A minibinder against an antibiotic biosynthesis monooxygenase

A proline in a surface loop marks the middle of this site, with a histidine and an alanine on the helix just before it and charged side chains around the edges. The target is an antibiotic biosynthesis monooxygenase from the Bacteroidota/Chlorobiota group, and the binder is a helical miniprotein of 65 residues.

Target sequence: MLIRIVRMTFAPDSVDAFLDQFDESAPHIRAFPGCRYLELWRDQDTPAAFSTHSHWEDEEALEQYRNSDLFQSTWATVKPLFAARPEAHSYSVIRSSGAIEKEPPADED

Starting binder: SVEELRQALRGMSPKERGKFYDALMKRLAERRAATGSPLEKARIQALMNLVAEVVLEVNEEAQNQ

A model of the two together, with the target as the first chain:
């Protein structure tokens, strides 16, 4: 499993346009084959800075998404809204101490 | 039909499903952009949402195997 973090910084007046585009694209990105997780983070200290946090089966799945029309069309809409060059990094999990207890397991029964 | 779509997707590899999904959603988005009818736009959006739901279901089945 591959973790992808993309940090994006926007002009303050462009934040609503970005959030609208994210809401439009996110269900389709999440459904993209090989995607296992997707969420959006807002920087607590810099309100116009955001990060996408996504999980992919492997590097090939991420590259298939990044070469897709879904990605290219989404990026073409979002890119003009940036106030700074985006930063993107990919990670593997090499240590895990367990998560905070999930709500769904408590609701299953 | 939804069931035909589901079965076709189950017969694909993950890479094939990605190509199929992306091409289908591109075509639907182009049709949505091309129509001036608000009703037709809403129908296409509902179809895109349904396709995404079915594809996600199949992907989750494959990931949990």
């Amino acid at each position: 499993m591959l973790i992808r973090i993309v940090r994006m910084t926007f002009a303050p007046d462009s934040v609503d346009a970005f959030l609208d585009q994210f809401d439009e694209s996110a269900p389709h990105i999440r459904a993209f084959p090989g995607c296992r997780y997707l969420e959006l983070w807002r920087d607590q200290d810099t309100p116009a800075a955001f990060s996408t946090h996504s999980h992919w089966e492997d590097e090939e799945a991420l590259e298939q998404y990044r070469n897709s029309d879904l990605f290219q069309s989404t990026w073409a809409t979002v890119k003009p809204l940036f106030a700074a060059r985006p930063e993107a990094h990919s990670y593997s999990v090499i240590r895990s101490s367990g998560a905070i207890e999930k709500e769904p397991p408590a609701d299953e029964d | 039909s939804v069931e035909e779509l589901r079965q076709a997707l189950r017969g694909m590899s993950p890479k094939e499903r990605g190509k199929f999904y992306d091409a289908l959603m591109k075509r639907l988005a182009e049709r949505r952009a091309a129509t001036g009818s608000p009703l037709e736009k809403a129908r296409i959006q509902a179809l895109m949402n349904l396709v995404a739901e079915v594809v996600l279901e199949v992907n989750e089945e494959a990931q949990n195997q």

Every structure here, and every verdict on whether binding rises, falls or holds, is computed rather than measured.

The starting binder uses its second and third helices. From helix 2, Tyr21 lies against target His28, Ala31, Phe32 and Pro33, while Asp22 hydrogen-bonds to the backbone of target Asp69 and Leu70. From helix 3, Asn59 hydrogen-bonds to the backbone of target Ala31. Each design below makes one substitution in the best design so far.

1. Glu60Ser replaces a helix 3 glutamate that forms a salt bridge with target Arg30. The substitution is predicted to leave binding essentially unchanged, and the starting design stays. Serine makes no lasting contact, which suggests that this bridge contributes little, as is common for ion pairs that compete with water.

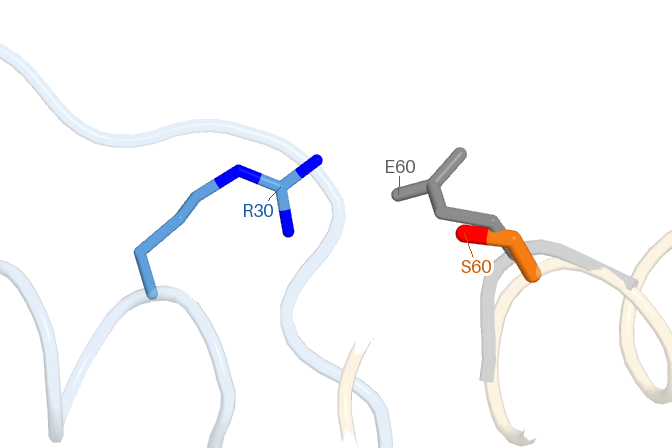
Glu60Ser beside target Arg30, with the old side chain in gray, the new one in orange and target residues in blue. In every panel, a dashed line is a polar contact in that particular model; some don't hold up in repeat predictions, and the text doesn't count them.

2. Val55Met lengthens a helix 3 side chain that rests on target Pro33. The computed result is a gain over the starting design, and Met55 is carried forward. Methionine reaches target Ala31 as well as Pro33, while binder Tyr21 leaves Pro33 and gains a hydrogen bond to target His28. Fuller coverage of this nonpolar patch probably helps, though the tyrosine's adjustment may also contribute.

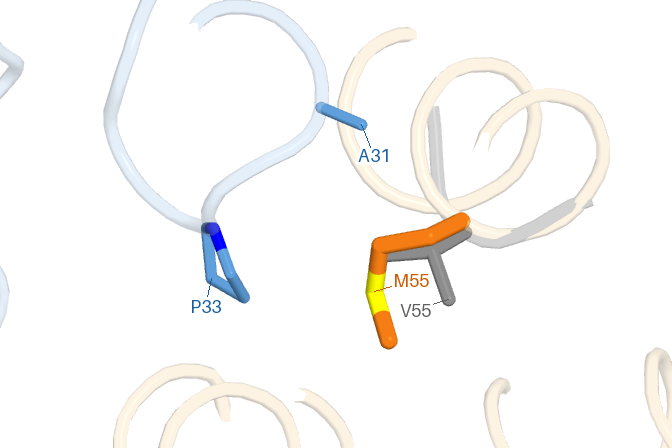
Val55Met with target Ala31 and Pro33.

3. Arg17Val changes a helix 2 residue that also lies against target Pro33. In the model, the variant looks like a worse binder than the best design so far, so Arg17 stays. Valine still touches the proline, but binder Tyr21 loses both its packing and its hydrogen bond with target His28. The long arginine may help hold that tyrosine, one turn away, in position.

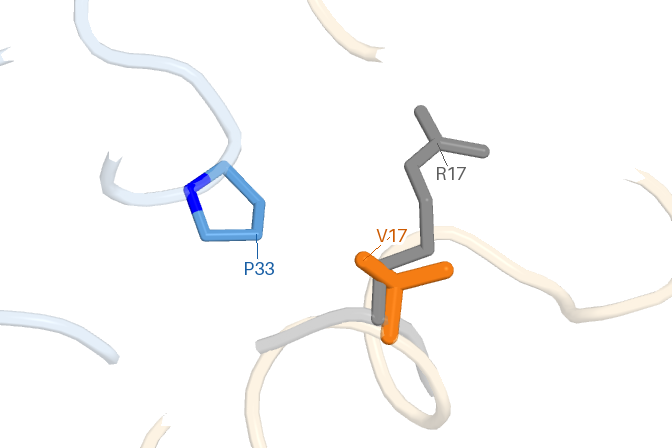
Arg17Val with target Pro33.

4. Lys19Gly removes a helix 2 side chain that only grazes target Gln64. Introduced into the best design so far, it produces no net change in predicted binding and is not kept. Glycine is just as marginal to the interface, so there was apparently little to lose.

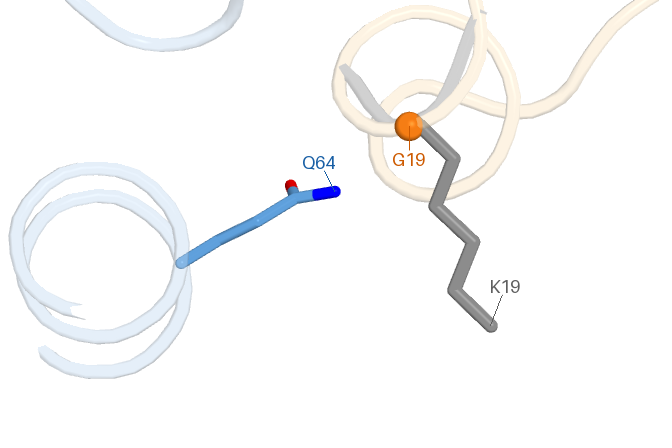
Lys19Gly with target Gln64.

5. Gln63Tyr sits near the end of helix 3, where glutamine touches target Arg36 and hydrogen-bonds to the backbone of target Cys35. With this substitution, modelled binding is far better, and Tyr63 is carried forward. The tyrosine gives up the hydrogen bond but lies against target Arg36 and Glu57. Binder Glu60 gains a salt bridge to that arginine, while binder Arg17 slips off target Pro33. An aromatic ring offers a broad face to long charged side chains, and this packing, together with the new bridge, plausibly explains the gain.

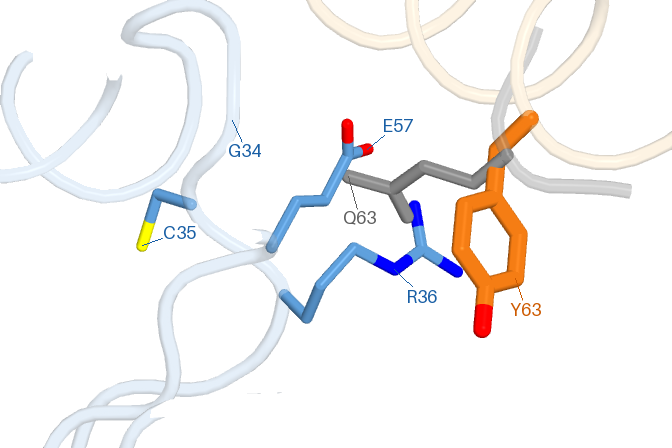
Gln63Tyr with target Gly34, Cys35, Arg36 and Glu57.

6. Glu60Phe replaces the binder glutamate that now pairs with target Arg30 and Arg36. The resulting binder is predicted to underperform the best design so far by a wide margin and is set aside. Phenylalanine finds no stable partner, and new hydrogen bonds from binder Tyr63 to the backbone of target Gly34 and Cys35 do not compensate. Since serine was tolerated earlier, the likely cost is the loss of the newer Arg36 bridge, the bulky ring, or both.

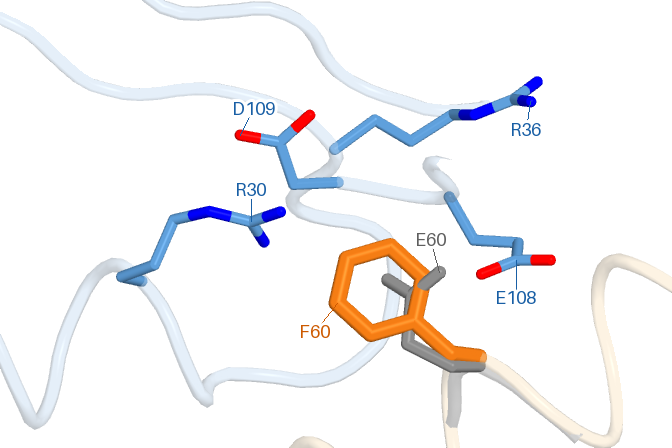
Glu60Phe with target Arg30, Arg36, Glu108 and Asp109.

7. Leu56Arg puts a charge on helix 3 where leucine contacts target Ala31. It greatly weakens predicted binding, and Leu56 stays. The arginine lies against target Ala31 and Arg30, bringing positive charges close together, and their repulsion is the likely cause.

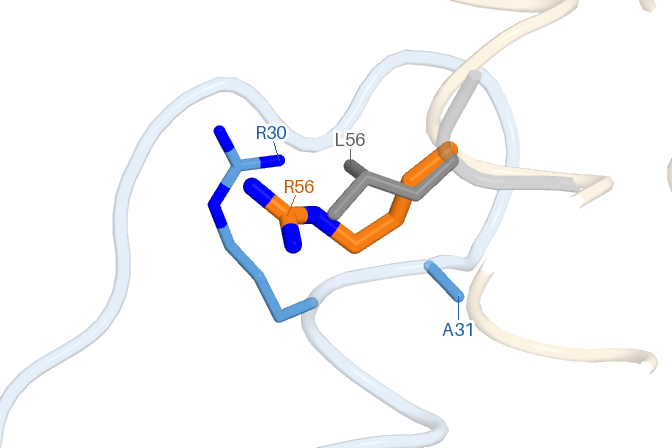
Leu56Arg with target Arg30 and Ala31.

8. Pro14Arg alters the start of helix 2, where proline only brushes target Pro33 and Gln64. The calculation gives a gain over the best design so far, and Arg14 is carried forward. The arginine lies along target Pro33 and Ala61 and forms salt bridges with the target's Glu57, Asp58 and Glu60. Elsewhere, binder Arg17 returns to target Pro33 and binder Met55 loses target Ala31. A long cationic side chain reaching an acidic cluster is the natural explanation.

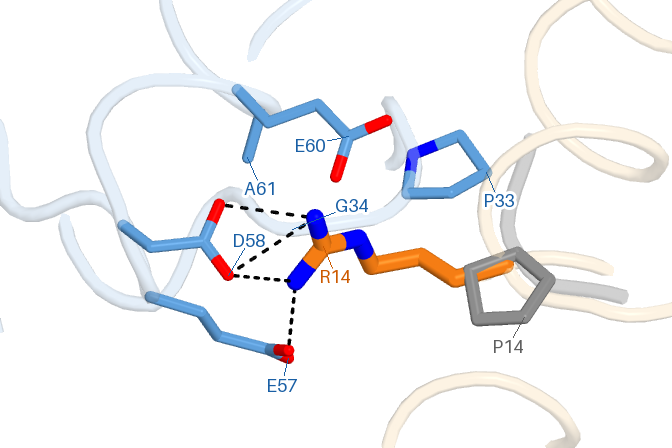
Pro14Arg with target Pro33, Glu57, Asp58, Glu60 and Ala61.

9. Lys15Thr changes the next binder residue, whose backbone hydrogen-bonds to target Gln64. The modelled variant looks neither better nor worse than the best design so far, and Lys15 stays. Threonine keeps the bond, as one would expect of a main-chain contact.

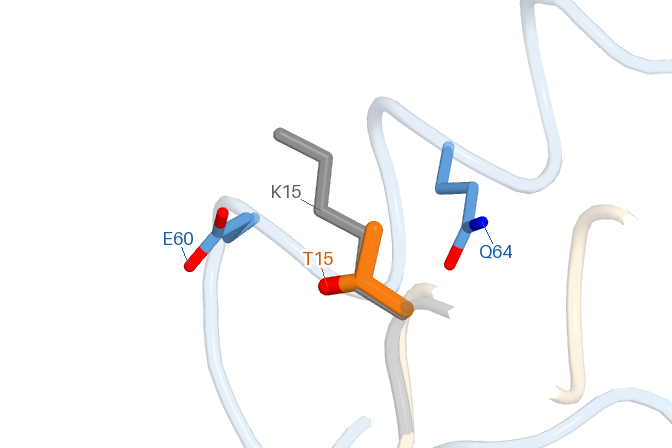
Lys15Thr with target Glu60 and Gln64.

10. Glu60Tyr replaces the helix 3 glutamate, at this stage paired with target Arg36 alone. Placed in the best design so far, it produces a large loss in computed binding and is dropped. Tyrosine makes no persistent contact, and the binder shifts on the target. As with phenylalanine, the lost bridge and the added bulk are both plausible causes and cannot be separated.

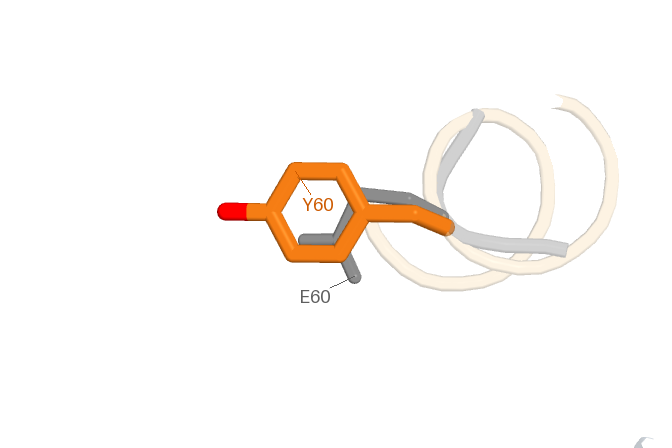
Glu60Tyr, with the previous binder superimposed on the variant's pose and no target residue near enough to draw.

11. Asp22Asn neutralizes a helix 2 residue that touches target Ser68 and Asp69 and hydrogen-bonds to the backbone of Asp69 and Leu70, close to the negative charge of Asp69. Predicted binding is unaffected, so Asp22 stays. Asparagine keeps the Ser68 contact and the Asp69 backbone bond, while binder Met48 and Asn49 pick up target His28. Relief of the repulsion may offset the lost Leu70 bond and Asp69 packing.

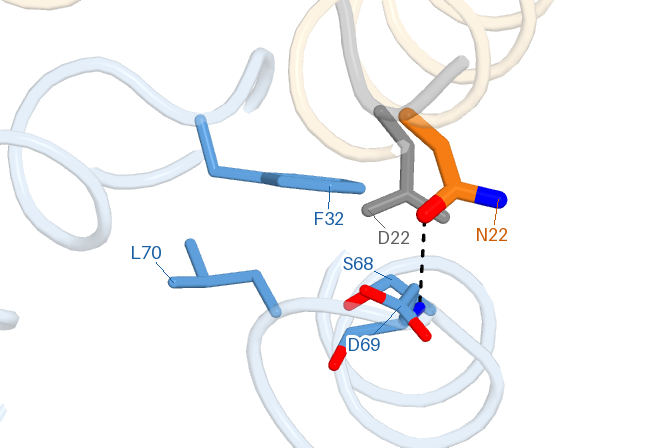
Asp22Asn with target Phe32, Ser68, Asp69 and Leu70.

12. Lys15Gln again varies the binder residue whose main chain meets target Gln64. This binder is expected to match the best design so far and is not adopted. The hydrogen bond persists, again suggesting that the side chain matters little.

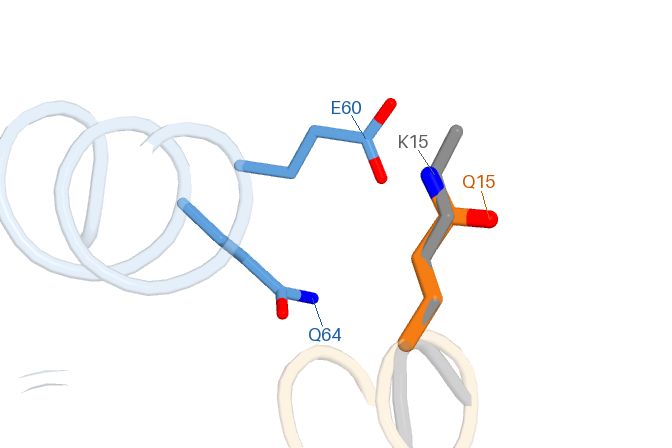
Lys15Gln with target Glu60 and Gln64.

13. Met55Val restores the starting residue where methionine now touches only target Pro33. It leaves computed binding about the same, and Met55 is retained. Valine covers the proline too. Methionine's earlier advantage may have depended on reaching target Ala31, a contact that lapsed when binder Arg14 came in.

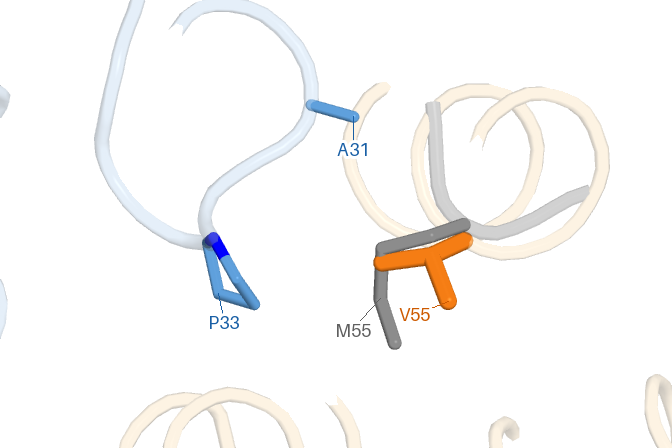
Met55Val with target Ala31 and Pro33.

14. Lys19Arg keeps the charge on a binder residue at the fringe of target Gln64. The predicted result is parity with the best design so far, and Lys19 stays. Arginine remains peripheral, while binder Lys15 gains a salt bridge with target Glu60 and binder Leu56 loses a contact it had acquired with target Arg30. Taken with glycine, this suggests that position 19 does little for binding.

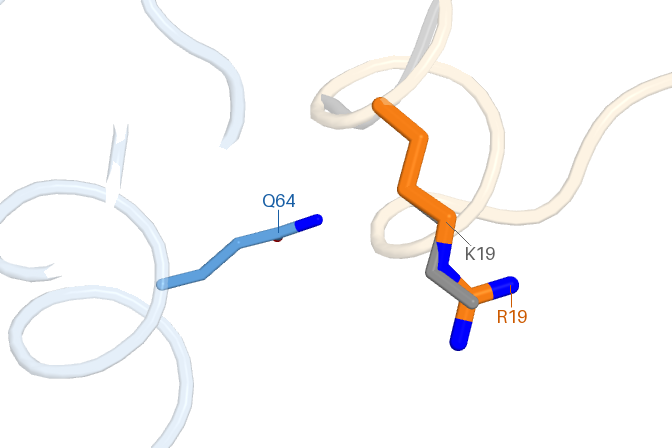
Lys19Arg with target Gln64.

15. Ala52Leu enlarges a helix 3 residue that scarcely reaches target His28 and Ala31. In the prediction, the variant looks about as good a binder as the best design so far, and Ala52 stays. Leucine settles against target Pro27, His28 and Ala31; the contacts do not explain why this brings no gain.

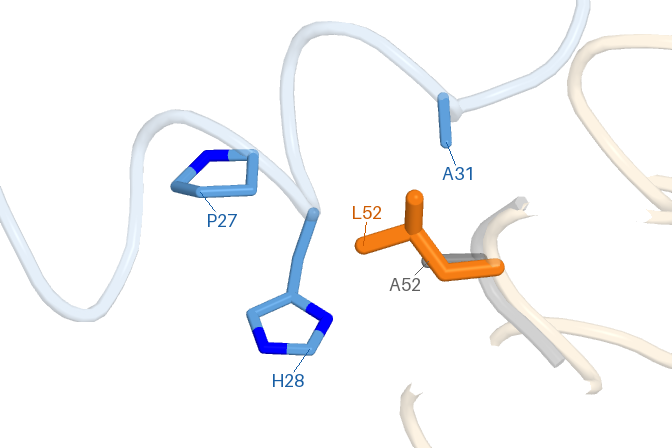
Ala52Leu with target Pro27, His28 and Ala31.

16. Arg14Thr removes the binder arginine that spans target Pro33, Ala61 and the acidic cluster. With threonine here, modelled binding is worse, so Arg14 stays. Only the Pro33 contact survives, and a new bridge from binder Lys15 to target Glu60 does not make up the difference. Both proline and threonine fall short of arginine, which points to reach and positive charge as the useful properties.

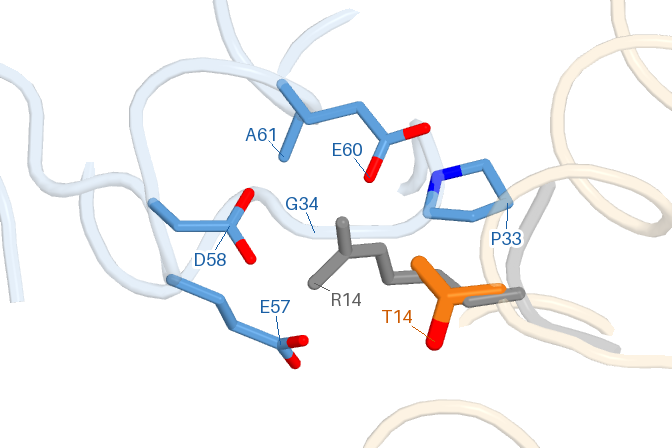
Arg14Thr with target Pro33, Glu57, Asp58, Glu60 and Ala61.

17. Met48Ser shortens a helix 3 side chain in glancing contact with target His28. Made in the best design so far, it has no net effect on predicted binding and is not kept. Serine is equally peripheral, so the methionine probably adds little to the interface.

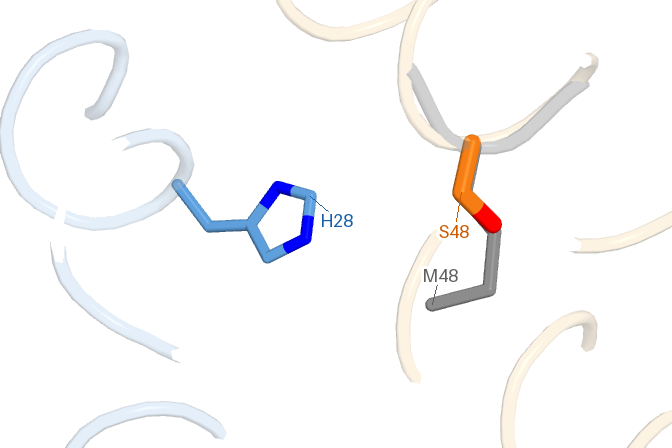
Met48Ser with target His28.

18. Asn49Leu changes the neighboring binder residue, which also just skims target His28. This binder is computed to match the best design so far, and Asn49 stays. Leucine reaches target Pro27 and binder Met55 regains target Ala31, but binder Met25 and Leu56 lose target His28 and Arg30, respectively. The gains and losses may cancel.

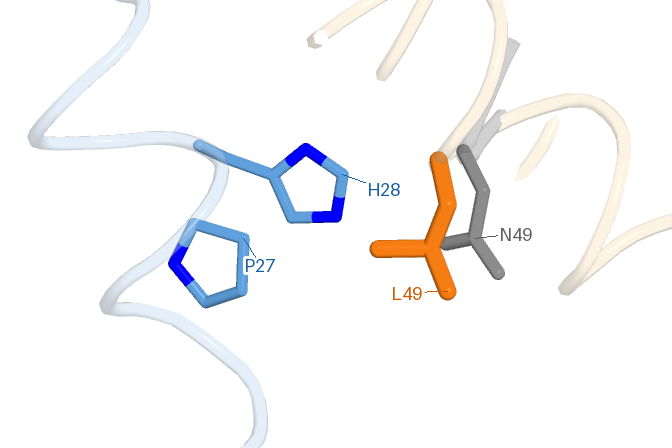
Asn49Leu with target Pro27 and His28.

19. Leu56Val trims the binder leucine lying against target Arg30 and Ala31. It leaves predicted binding much as it was, and Leu56 stays. Valine keeps only the Ala31 contact. Set beside the arginine variant, this suggests that a modest nonpolar side chain suffices and that touching Arg30 is dispensable.

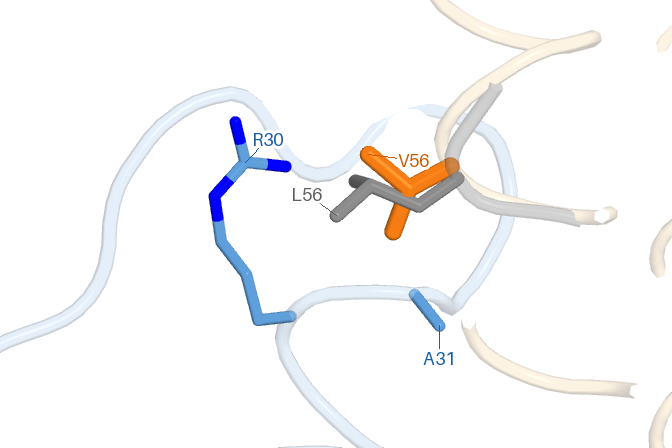
Leu56Val with target Arg30 and Ala31.

The best design overall is design 8, which carries Pro14Arg/Val55Met/Gln63Tyr. It is predicted to bind far better than the start, and its interface is modelled with confidence.

Final binder: SVEELRQALRGMSRKERGKFYDALMKRLAERRAATGSPLEKARIQALMNLVAEVMLEVNEEAYNQ

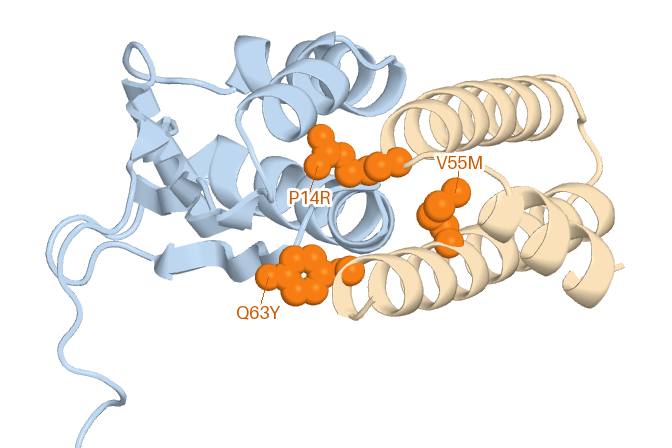
The final complex, with the target in pale blue, the binder in pale orange and the side chains changed by Pro14Arg/Val55Met/Gln63Tyr as orange spheres.

At the center of the site, the predictions favor a binder that covers target His28, Ala31, Phe32 and Pro33. Binder Tyr21, Met25 and Asn59 do much of this, although they were never varied, so their importance is inferred from contacts alone. Beside them, binder position 17 does better with arginine than valine, position 55 takes methionine or, in the final background, valine, and position 56 takes leucine or valine.

At the edges, the predictions favor a long cationic side chain at binder position 14 for the target's Glu57, Asp58 and Glu60, a tyrosine at 63 against target Arg36 and Glu57, and a glutamate at binder position 60 to pair with that arginine. They disfavor an aromatic ring in place of this glutamate, a positive charge at 56 beside target Arg30, and a short neutral residue at 14. Binder positions 15, 19, 22, 48, 49 and 52 tolerate the substitutions tried, and extra packing near target Pro27 brings no predicted gain.